User: What surface does this nanobody cover on its target, a cupin domain-containing protein from Cytophagales?

Target: MNMPLHIEERALYQNDLFKVVQLAGAERQRLRTRYATGEQFMIVKKGRLIIHLNGTDHELSRGKTLVVPAGQPYGLRAMTSFEVISVMGPSVVTTFADE

Starting nanobody: QVQLVESGGGLVQPGGSLRLSCAASGFTFSKYAMGWFRQDPGKEREFVAALSDKGDYAAYADSVKGRFTISRDNAKNTLYLQMNNPKPEDTAVYYCARFGPSQYGNDEERRTYWGQGTQVTVSS

The predicted pose of the binder on its target:
């Protein structure tokens, strides 16, 4: 059963100093591994997930935080439905890593 | 078709300087963030620096902060890396990379594209 399951990325806010993006998804969804061009501060709003960052798995749940440095490959595996808030510079973008 | 061609690599003494260039073609250069990575033989590729599409926001790996400067000339479709005060541990193949677009892009536009690399060797 191959369904096109996509974690949603939603812009919540942006000004000249920072922007805020929400990642939200369902159990077992995965975020394609990527790099960001700037640092990201992430906080788990709800649910449980694993962020694979630079070869290390970080299990996170509500209230936990993680800093993703620029240029470090990271991906995400949802353990439950989840919401993560990511704060970054306004011109930060992500680009998919080769798999 | 996206092409990234690095140049300017070579042998440099510790404490000297070297400037790398990356000529870009096959896409609208001014709409994409760009960056530099490097790789030692037998190791994984390591982030060095990234620069926004307009050149107004840069990020650096801690190991190169204060020594390397990333810049771009959008009129010449060229990305640069100024390497000041290089150390032996900066010896690597340096790769130019295209990141995703400054505005929301589709999956194909968000692929990372790589150049073929240019060797930098820092020796005494």
């Amino acid at each position: 059963m191959n369904m096109p399951l996509h974690i949603e990325e939603r812009a919540l806010y942006q000004n000249d100093l920072f922007k805020v993006v929400q990642l939200a998804g369902a159990e077992r969804q995965r975020l394609r591994t990527r790099y960001a061009t700037g640092e990201q501060f992430m906080i788990v709003k709800k649910g449980r997930l694993i962020i694979h960052l630079n070869g290390t798995d970080h299990e996170l749940s509500r209230g936990k935080t993680l800093v993703v440095p620029a240029g470090q490959p990271y991906g995400l595996r949802a353990m439950t439905s989840f919401e993560v808030i990511s704060v970054m510079g306004p011109s930060v973008v992500t680009t998919f890593a080769d798999e | 078709q996206v092409q990234l061609v690095e140049s300017g690599g070579g042998l440099v003494q510790p404490g000297g300087s070297l400037r790398l260039s990356c000529a870009a073609s096959g896409f609208t250069f001014s709409k994409y963030a760009m960056g530099w990575f490097r790789q030692d033989p037998g190791k994984e590729r390591e982030f060095v620096a990234a620069l926004s599409d307009k050149g107004d926001y840069a990020a650096y790996a801690d190991s190169v902060k204060g020594r390397f400067t990333i810049s771009r000339d959008n009129a010449k479709n060229t990305l640069y890396l100024q390497m000041n005060n290089p150390k032996p541990e900066d010896t690597a193949v340096y790769y130019c990379a295209r990141f995703g677009p400054s505005q929301y892009g589709n999956d194909e536009e968000r692929r990372t594209y790589w150049g073929q690399g240019t060797q930098v060797t820092v020796s005494s």

Advisor: It covers the target's C-terminal stretch, G89 to D98, the neighbouring segment around Y35 and T37, and the loop at A70 and G71, with E9 nearby. Nanobody numbering is sequential, and all substitutions are in the nanobody. Every structure and binding outcome here is computed, not measured.

User: Do P to F at position 101 and R to L at position 110 leave affinity intact?

Advisor: No, predicted affinity drops sharply, with no reliable pose. In CDR3, P101 only grazes target V93, but R110 forms a salt bridge with target E9, hydrogen-bonds to T94, T95 and F96, and packs against F96. Leucine cannot supply the charge, though either substitution could be responsible.

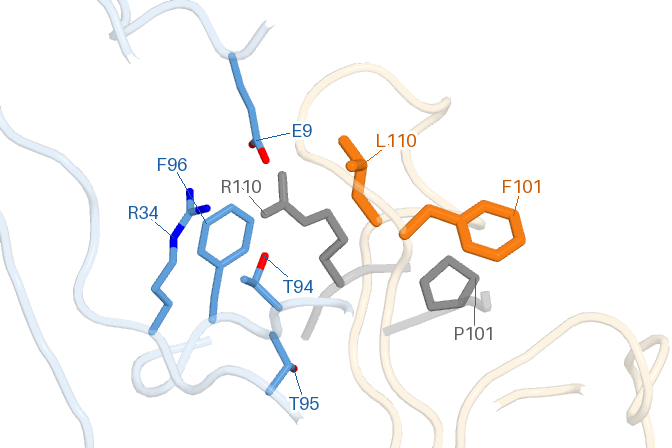
Positions 101 (P to F) and 110 (R to L), old side chains gray and new orange, with target E9, R34 and T94 to F96 in blue. Here and below, any dashes link polar atoms that lie close in one sampled model; a bond that most other predictions lack is treated as absent in the text.

User: Would the binder bind better or worse with just P to T at position 101?

Advisor: Much worse, by prediction, and its placement becomes uncertain. Proline's slight contact with target V93 hardly explains that. Its ring restricts the backbone, so it may hold CDR3 in shape.

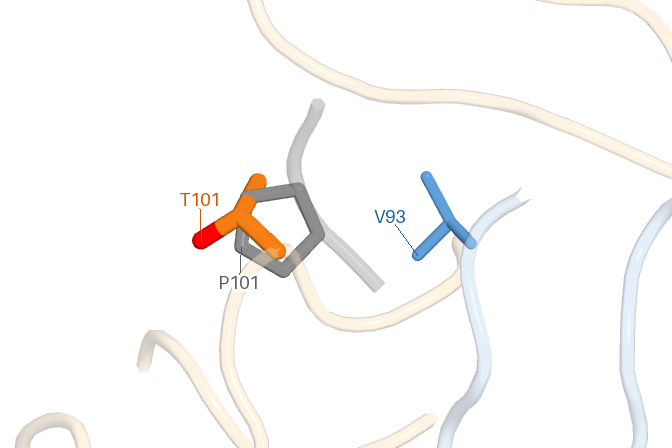
P to T at position 101, beside target V93.

User: Would A to S at position 50 with G to T at position 100 be preferred over the parent?

Advisor: No, the parent is predicted to bind far better, and the mutant has no dependable pose. A50 in CDR2 rests against target T37, while the backbone of G100 in CDR3 hydrogen-bonds to target T95. Added polarity at the first or branching at the second could interfere.

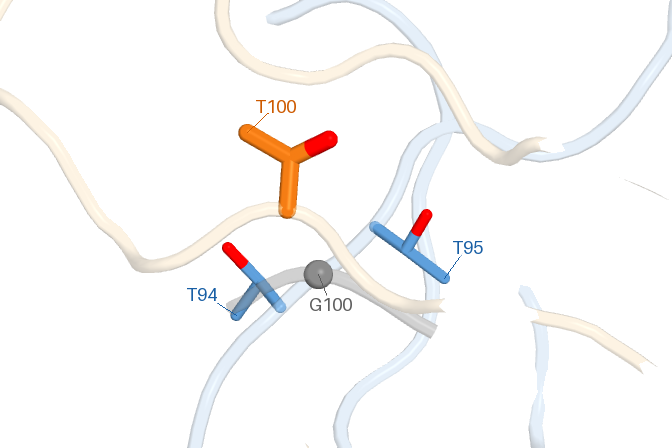
G to T at position 100, near target T94 and T95.

User: Does binding survive G to I at position 100 and P to L at position 101?

Advisor: No, modelled binding weakens greatly, leaving no clear pose. Bulky replacements for adjacent glycine and proline may reshape the loop that meets target V93 and T95.

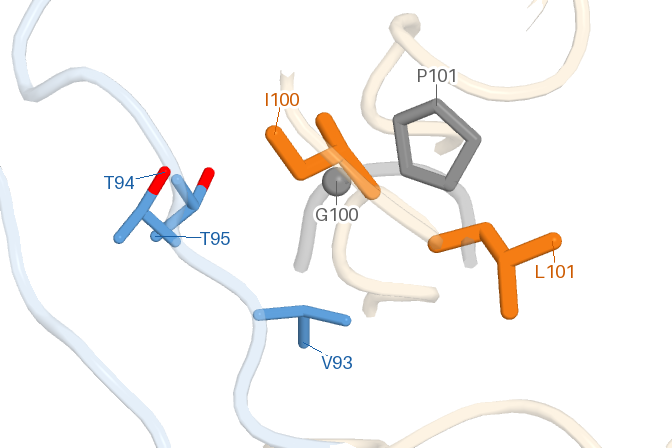
G to I at position 100 and P to L at position 101, near target V93 to T95.

User: Do Y to Q at position 57 and F to L at position 99 leave affinity intact?

Advisor: Predicted affinity actually increases. In CDR2, Y57 packs against target G38 and V92, whereas glutamine lies against S91 and hydrogen-bonds to its side chain and backbone. In CDR3, leucine keeps phenylalanine's packing on target T37 and T95. The binder loses hydrogen bonds from G100 to target T95 and from W114 to target D98. Neither substitution can claim the gain alone, and both enter the new parent.

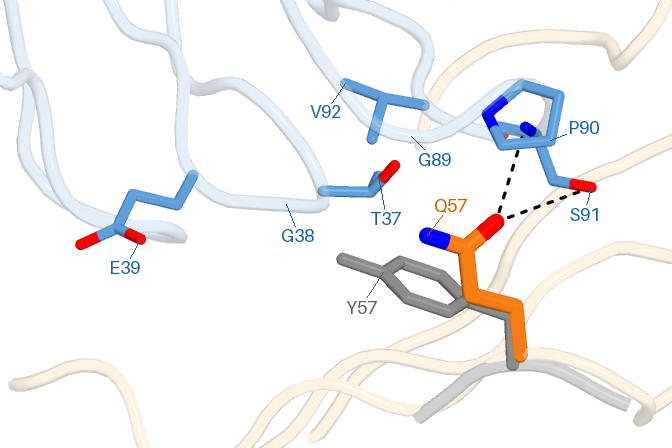
Y to Q at position 57, near target G38, S91 and V92.

User: Is binding better or worse after A to F at position 59 and D to E at position 107?

Advisor: Far worse, the prediction says. F59 in CDR2 packs against target T37, G38 and V92, where alanine makes little contact. E107 in CDR3 keeps aspartate's packing on target F96 and adds a salt bridge to R32. Binder Q57 loses its bond to the target S91 backbone, perhaps through crowding, but the contacts do not explain so large a drop.

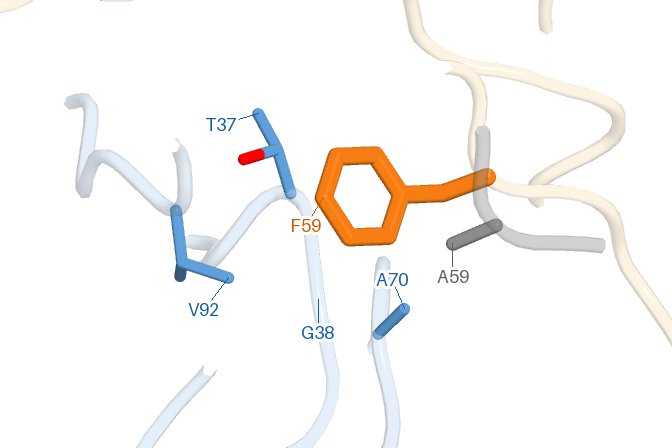
A to F at position 59, near target T37, G38, A70 and V92.

User: Would D to S at position 56 with T to V at position 112 beat the parent?

Advisor: Yes, it is predicted to bind better, and becomes the parent. Position 56 in CDR2 just brushes target S91 either way. In CDR3, T112 hydrogen-bonds to target T95 and F96. Valine, similarly shaped but nonpolar, packs against Y35 and T95 and pairs backbones with F96. Binder G100 and W114 regain their hydrogen bonds, while R110 loses its backbone bond to target T95. The packing plausibly helps, though serine may contribute.

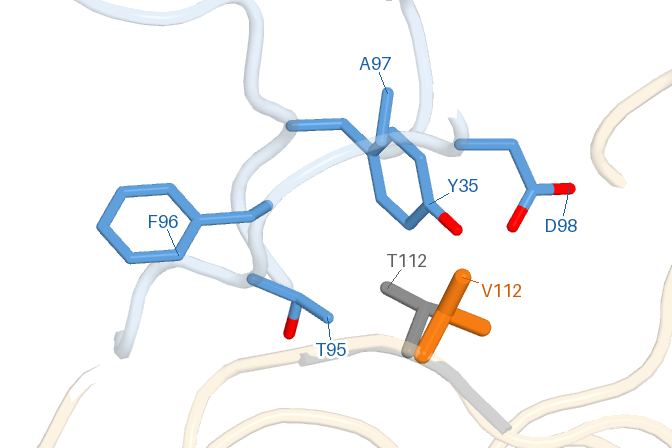
T to V at position 112, near target Y35, T95 and F96.

User: Does binding survive G to A at position 100?

Advisor: Yes, and it improves in the prediction. Alanine keeps the backbone hydrogen bond to target T95 and adds packing against V93 and T95. Binder Y104 also now packs on target V93 and hydrogen-bonds to T94. The methyl group probably fills a small gap and steadies CDR3. This mutant is the new parent.

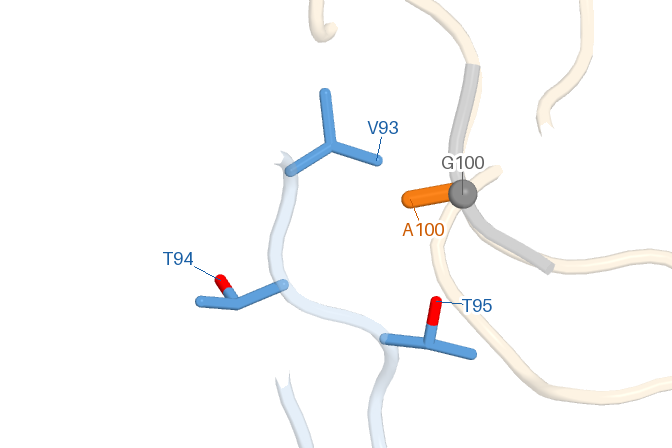
G to A at position 100, against target V93 to T95.

User: Is affinity intact after S to A at position 56 and A to H at position 100?

Advisor: No, computed affinity falls steeply, and no pose is trustworthy. S56 scarcely meets target S91, so the likelier cause is histidine crowding the spot where alanine fits against V93 and T95.

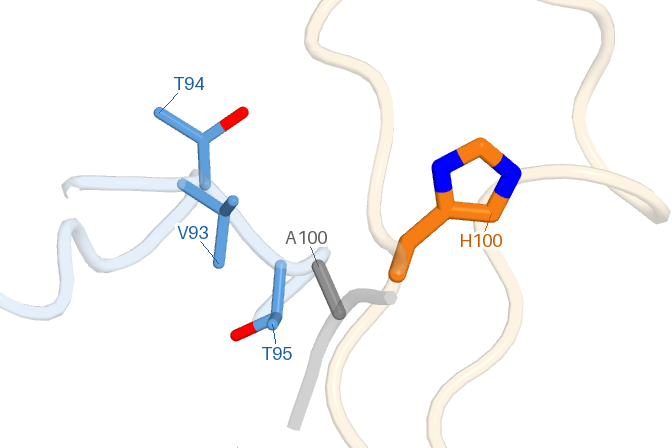
A to H at position 100, near target V93 to T95.

User: Would it bind better or worse with A to I at position 100 and R to M at position 111?

Advisor: Much worse, apparently, with no convincing predicted pose. Methionine removes a CDR3 positive charge near target R32, which should ease repulsion. That suggests isoleucine is too large beside target V93 and T95, although R111 may have another role.

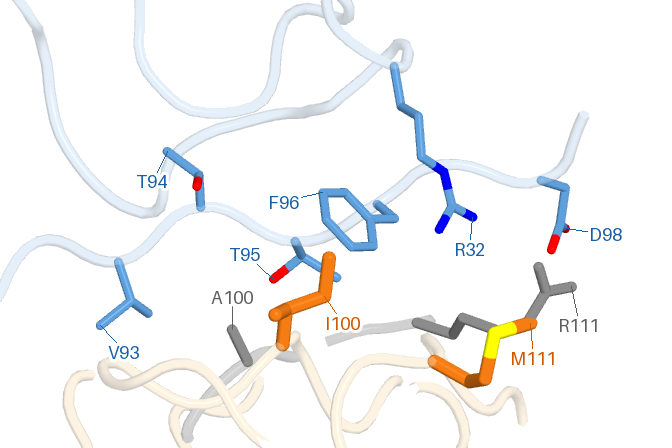
A to I at position 100 and R to M at position 111, overlaid on the earlier pose near target R32, V93 and T95.

User: Would Y to E at position 104 with D to S at position 107 be preferred?

Advisor: No, the prediction strongly favors the parent and cannot place the mutant with confidence. Y104 engages target V93 and T94, and D107 packs on F96. Glutamate lacks the ring and may be repelled by target E9, while serine offers less packing surface.

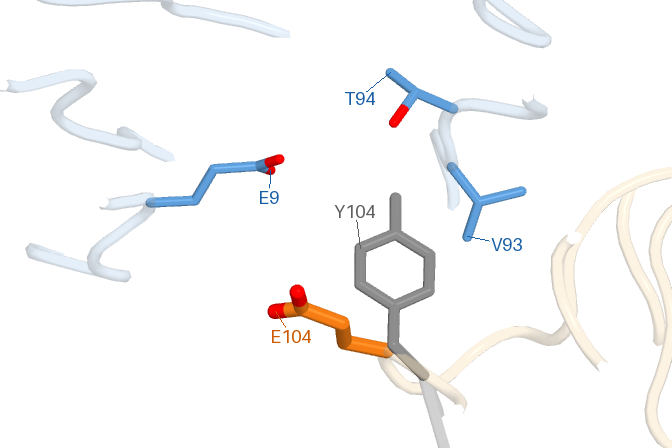
Y to E at position 104, overlaid on the earlier pose near target E9, V93 and T94.

User: Does binding survive R to Q at position 110 and V to Y at position 112?

Advisor: No, predicted binding is far weaker, without a settled pose. Both positions pair backbones with target F96. Glutamine cannot keep the salt bridge to target E9, and tyrosine may not fit where valine now packs against Y35 and A97.

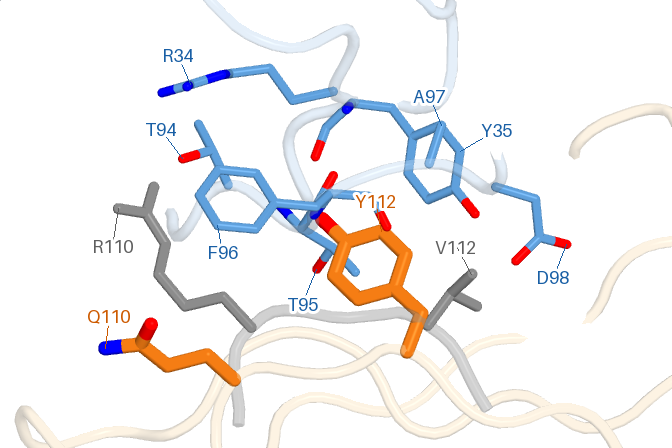
R to Q at position 110 and V to Y at position 112, overlaid on the earlier pose near target R34, Y35 and F96.

User: Does Y to W at position 104 leave affinity intact?

Advisor: No, modelled affinity drops. Tyrosine packs on target V93 and hydrogen-bonds to the side chain and backbone of T94. Tryptophan loses all this and only skims target E9, suggesting that aromatic character is not enough without tyrosine's shape and hydroxyl.

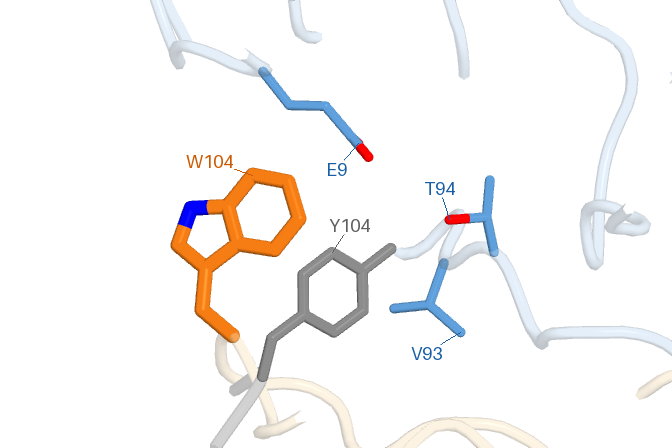
Y to W at position 104, near target E9, V93 and T94.

User: Is binding better or worse after S to T at position 52 and L to G at position 99?

Advisor: Far worse in the prediction, with the pose in doubt. S52 in CDR2 hardly reaches target S91, whereas L99 packs on T37 and T95. Glycine removes that side chain and may loosen CDR3, making it the stronger suspect.

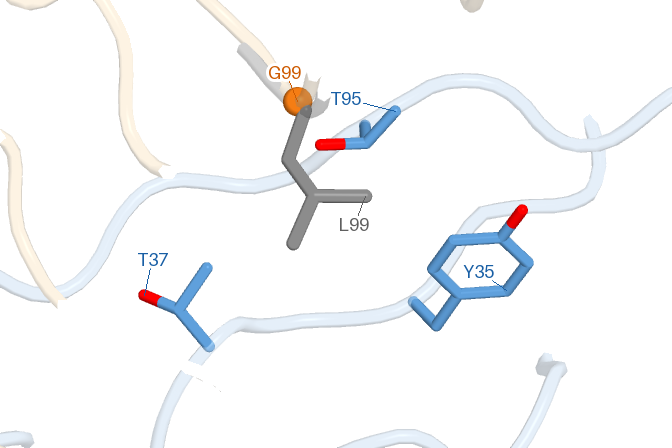
L to G at position 99, overlaid on the earlier pose near target Y35, T37 and T95.

User: Would R to Q at position 110 alone be preferred over the parent?

Advisor: No, the parent is expected to bind far better, and the mutant has no reliable placement. Glutamine can hydrogen-bond but is shorter and neutral. Arginine's reach and charge toward target E9 and T94 therefore seem important, despite the positive target R34 nearby.

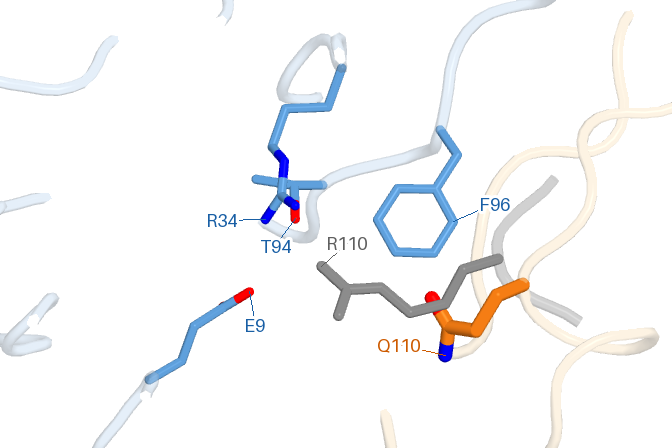
R to Q at position 110, overlaid on the earlier pose near target E9, R34, T94 and F96.

User: Does binding survive S to M at position 102 and R to F at position 111?

Advisor: No, computed binding weakens severely, and the pose is unresolved. S102 only grazes target V93, and R111 sits near the like-charged target R32, so lost contacts offer little explanation. Large hydrophobic residues might alter CDR3's shape.

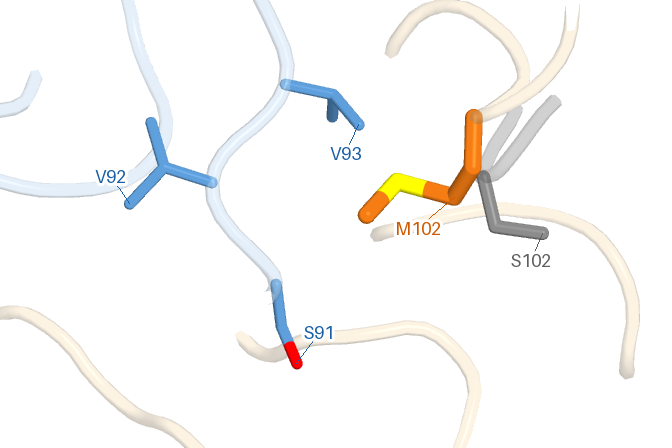
S to M at position 102, overlaid on the earlier pose near target S91 to V93.

User: Does P to L at position 101 alone leave affinity intact?

Advisor: No, predicted affinity plunges, with no credible pose. Proline has little contact with target V93, yet leucine fares as threonine does, again suggesting a role in loop geometry.

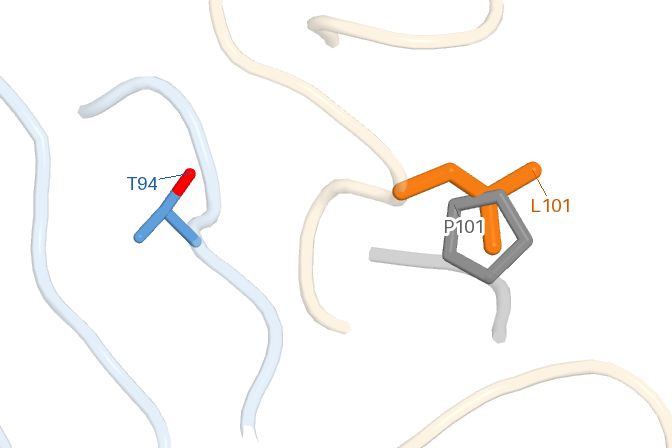
P to L at position 101, overlaid on the earlier pose near target T94.

User: Would it bind better or worse after A to T at position 50 and L to V at position 99?

Advisor: Much worse, by prediction, with no secure pose. Both parent residues pack on target T37, and L99 also reaches T95. Threonine may crowd that surface, or valine may fall short of it.

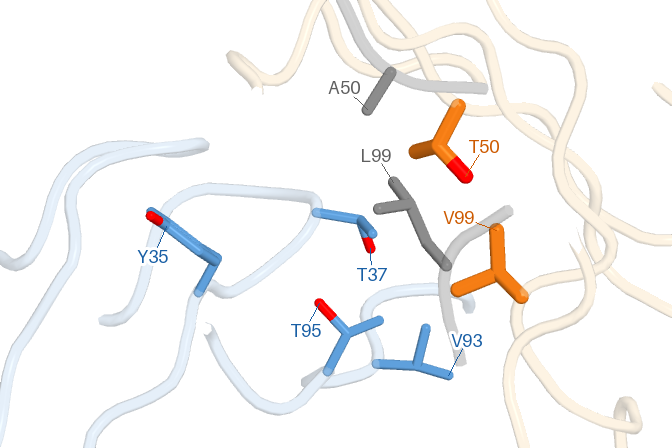
A to T at position 50 and L to V at position 99, near target Y35, T37 and T95.

User: Which design is best overall?

Advisor: The one carrying S56, Q57, L99, A100 and V112. It is predicted to bind far better than the start, with a confidently modelled interface.

Final nanobody: QVQLVESGGGLVQPGGSLRLSCAASGFTFSKYAMGWFRQDPGKEREFVAALSDKGSQAAYADSVKGRFTISRDNAKNTLYLQMNNPKPEDTAVYYCARLAPSQYGNDEERRVYWGQGTQVTVSS

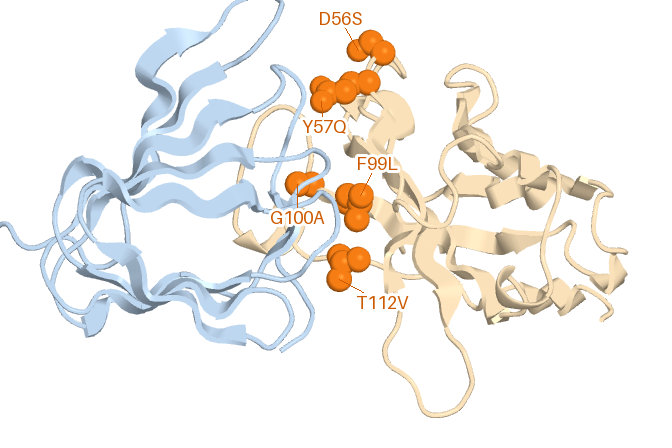
The final complex, target pale blue and binder pale orange, with side chains that differ from the start as orange spheres.

User: What does this target want from a binder?

Advisor: The predictions favor a CDR3 fitted closely along target V93 to A97. That means alanine at 100 against V93 and T95, proline at 101 probably for shape, tyrosine at 104 bonding to T94, and arginine at 110 reaching E9 and pairing with F96. Medium-sized hydrophobic residues appear to suit 99 and 112, and glutamine at 57 suits target S91, though these come from paired substitutions. Binder A50 rests on target T37, while the untested framework residues F37, F47 and W114 meet target Y35, the A70 loop and D98, respectively.

The predictions disfavor replacing binder P101, Y104 or R110 and, less conclusively, going beyond alanine at 100 or shortening L99. Extra contacts alone do not ensure better predicted binding.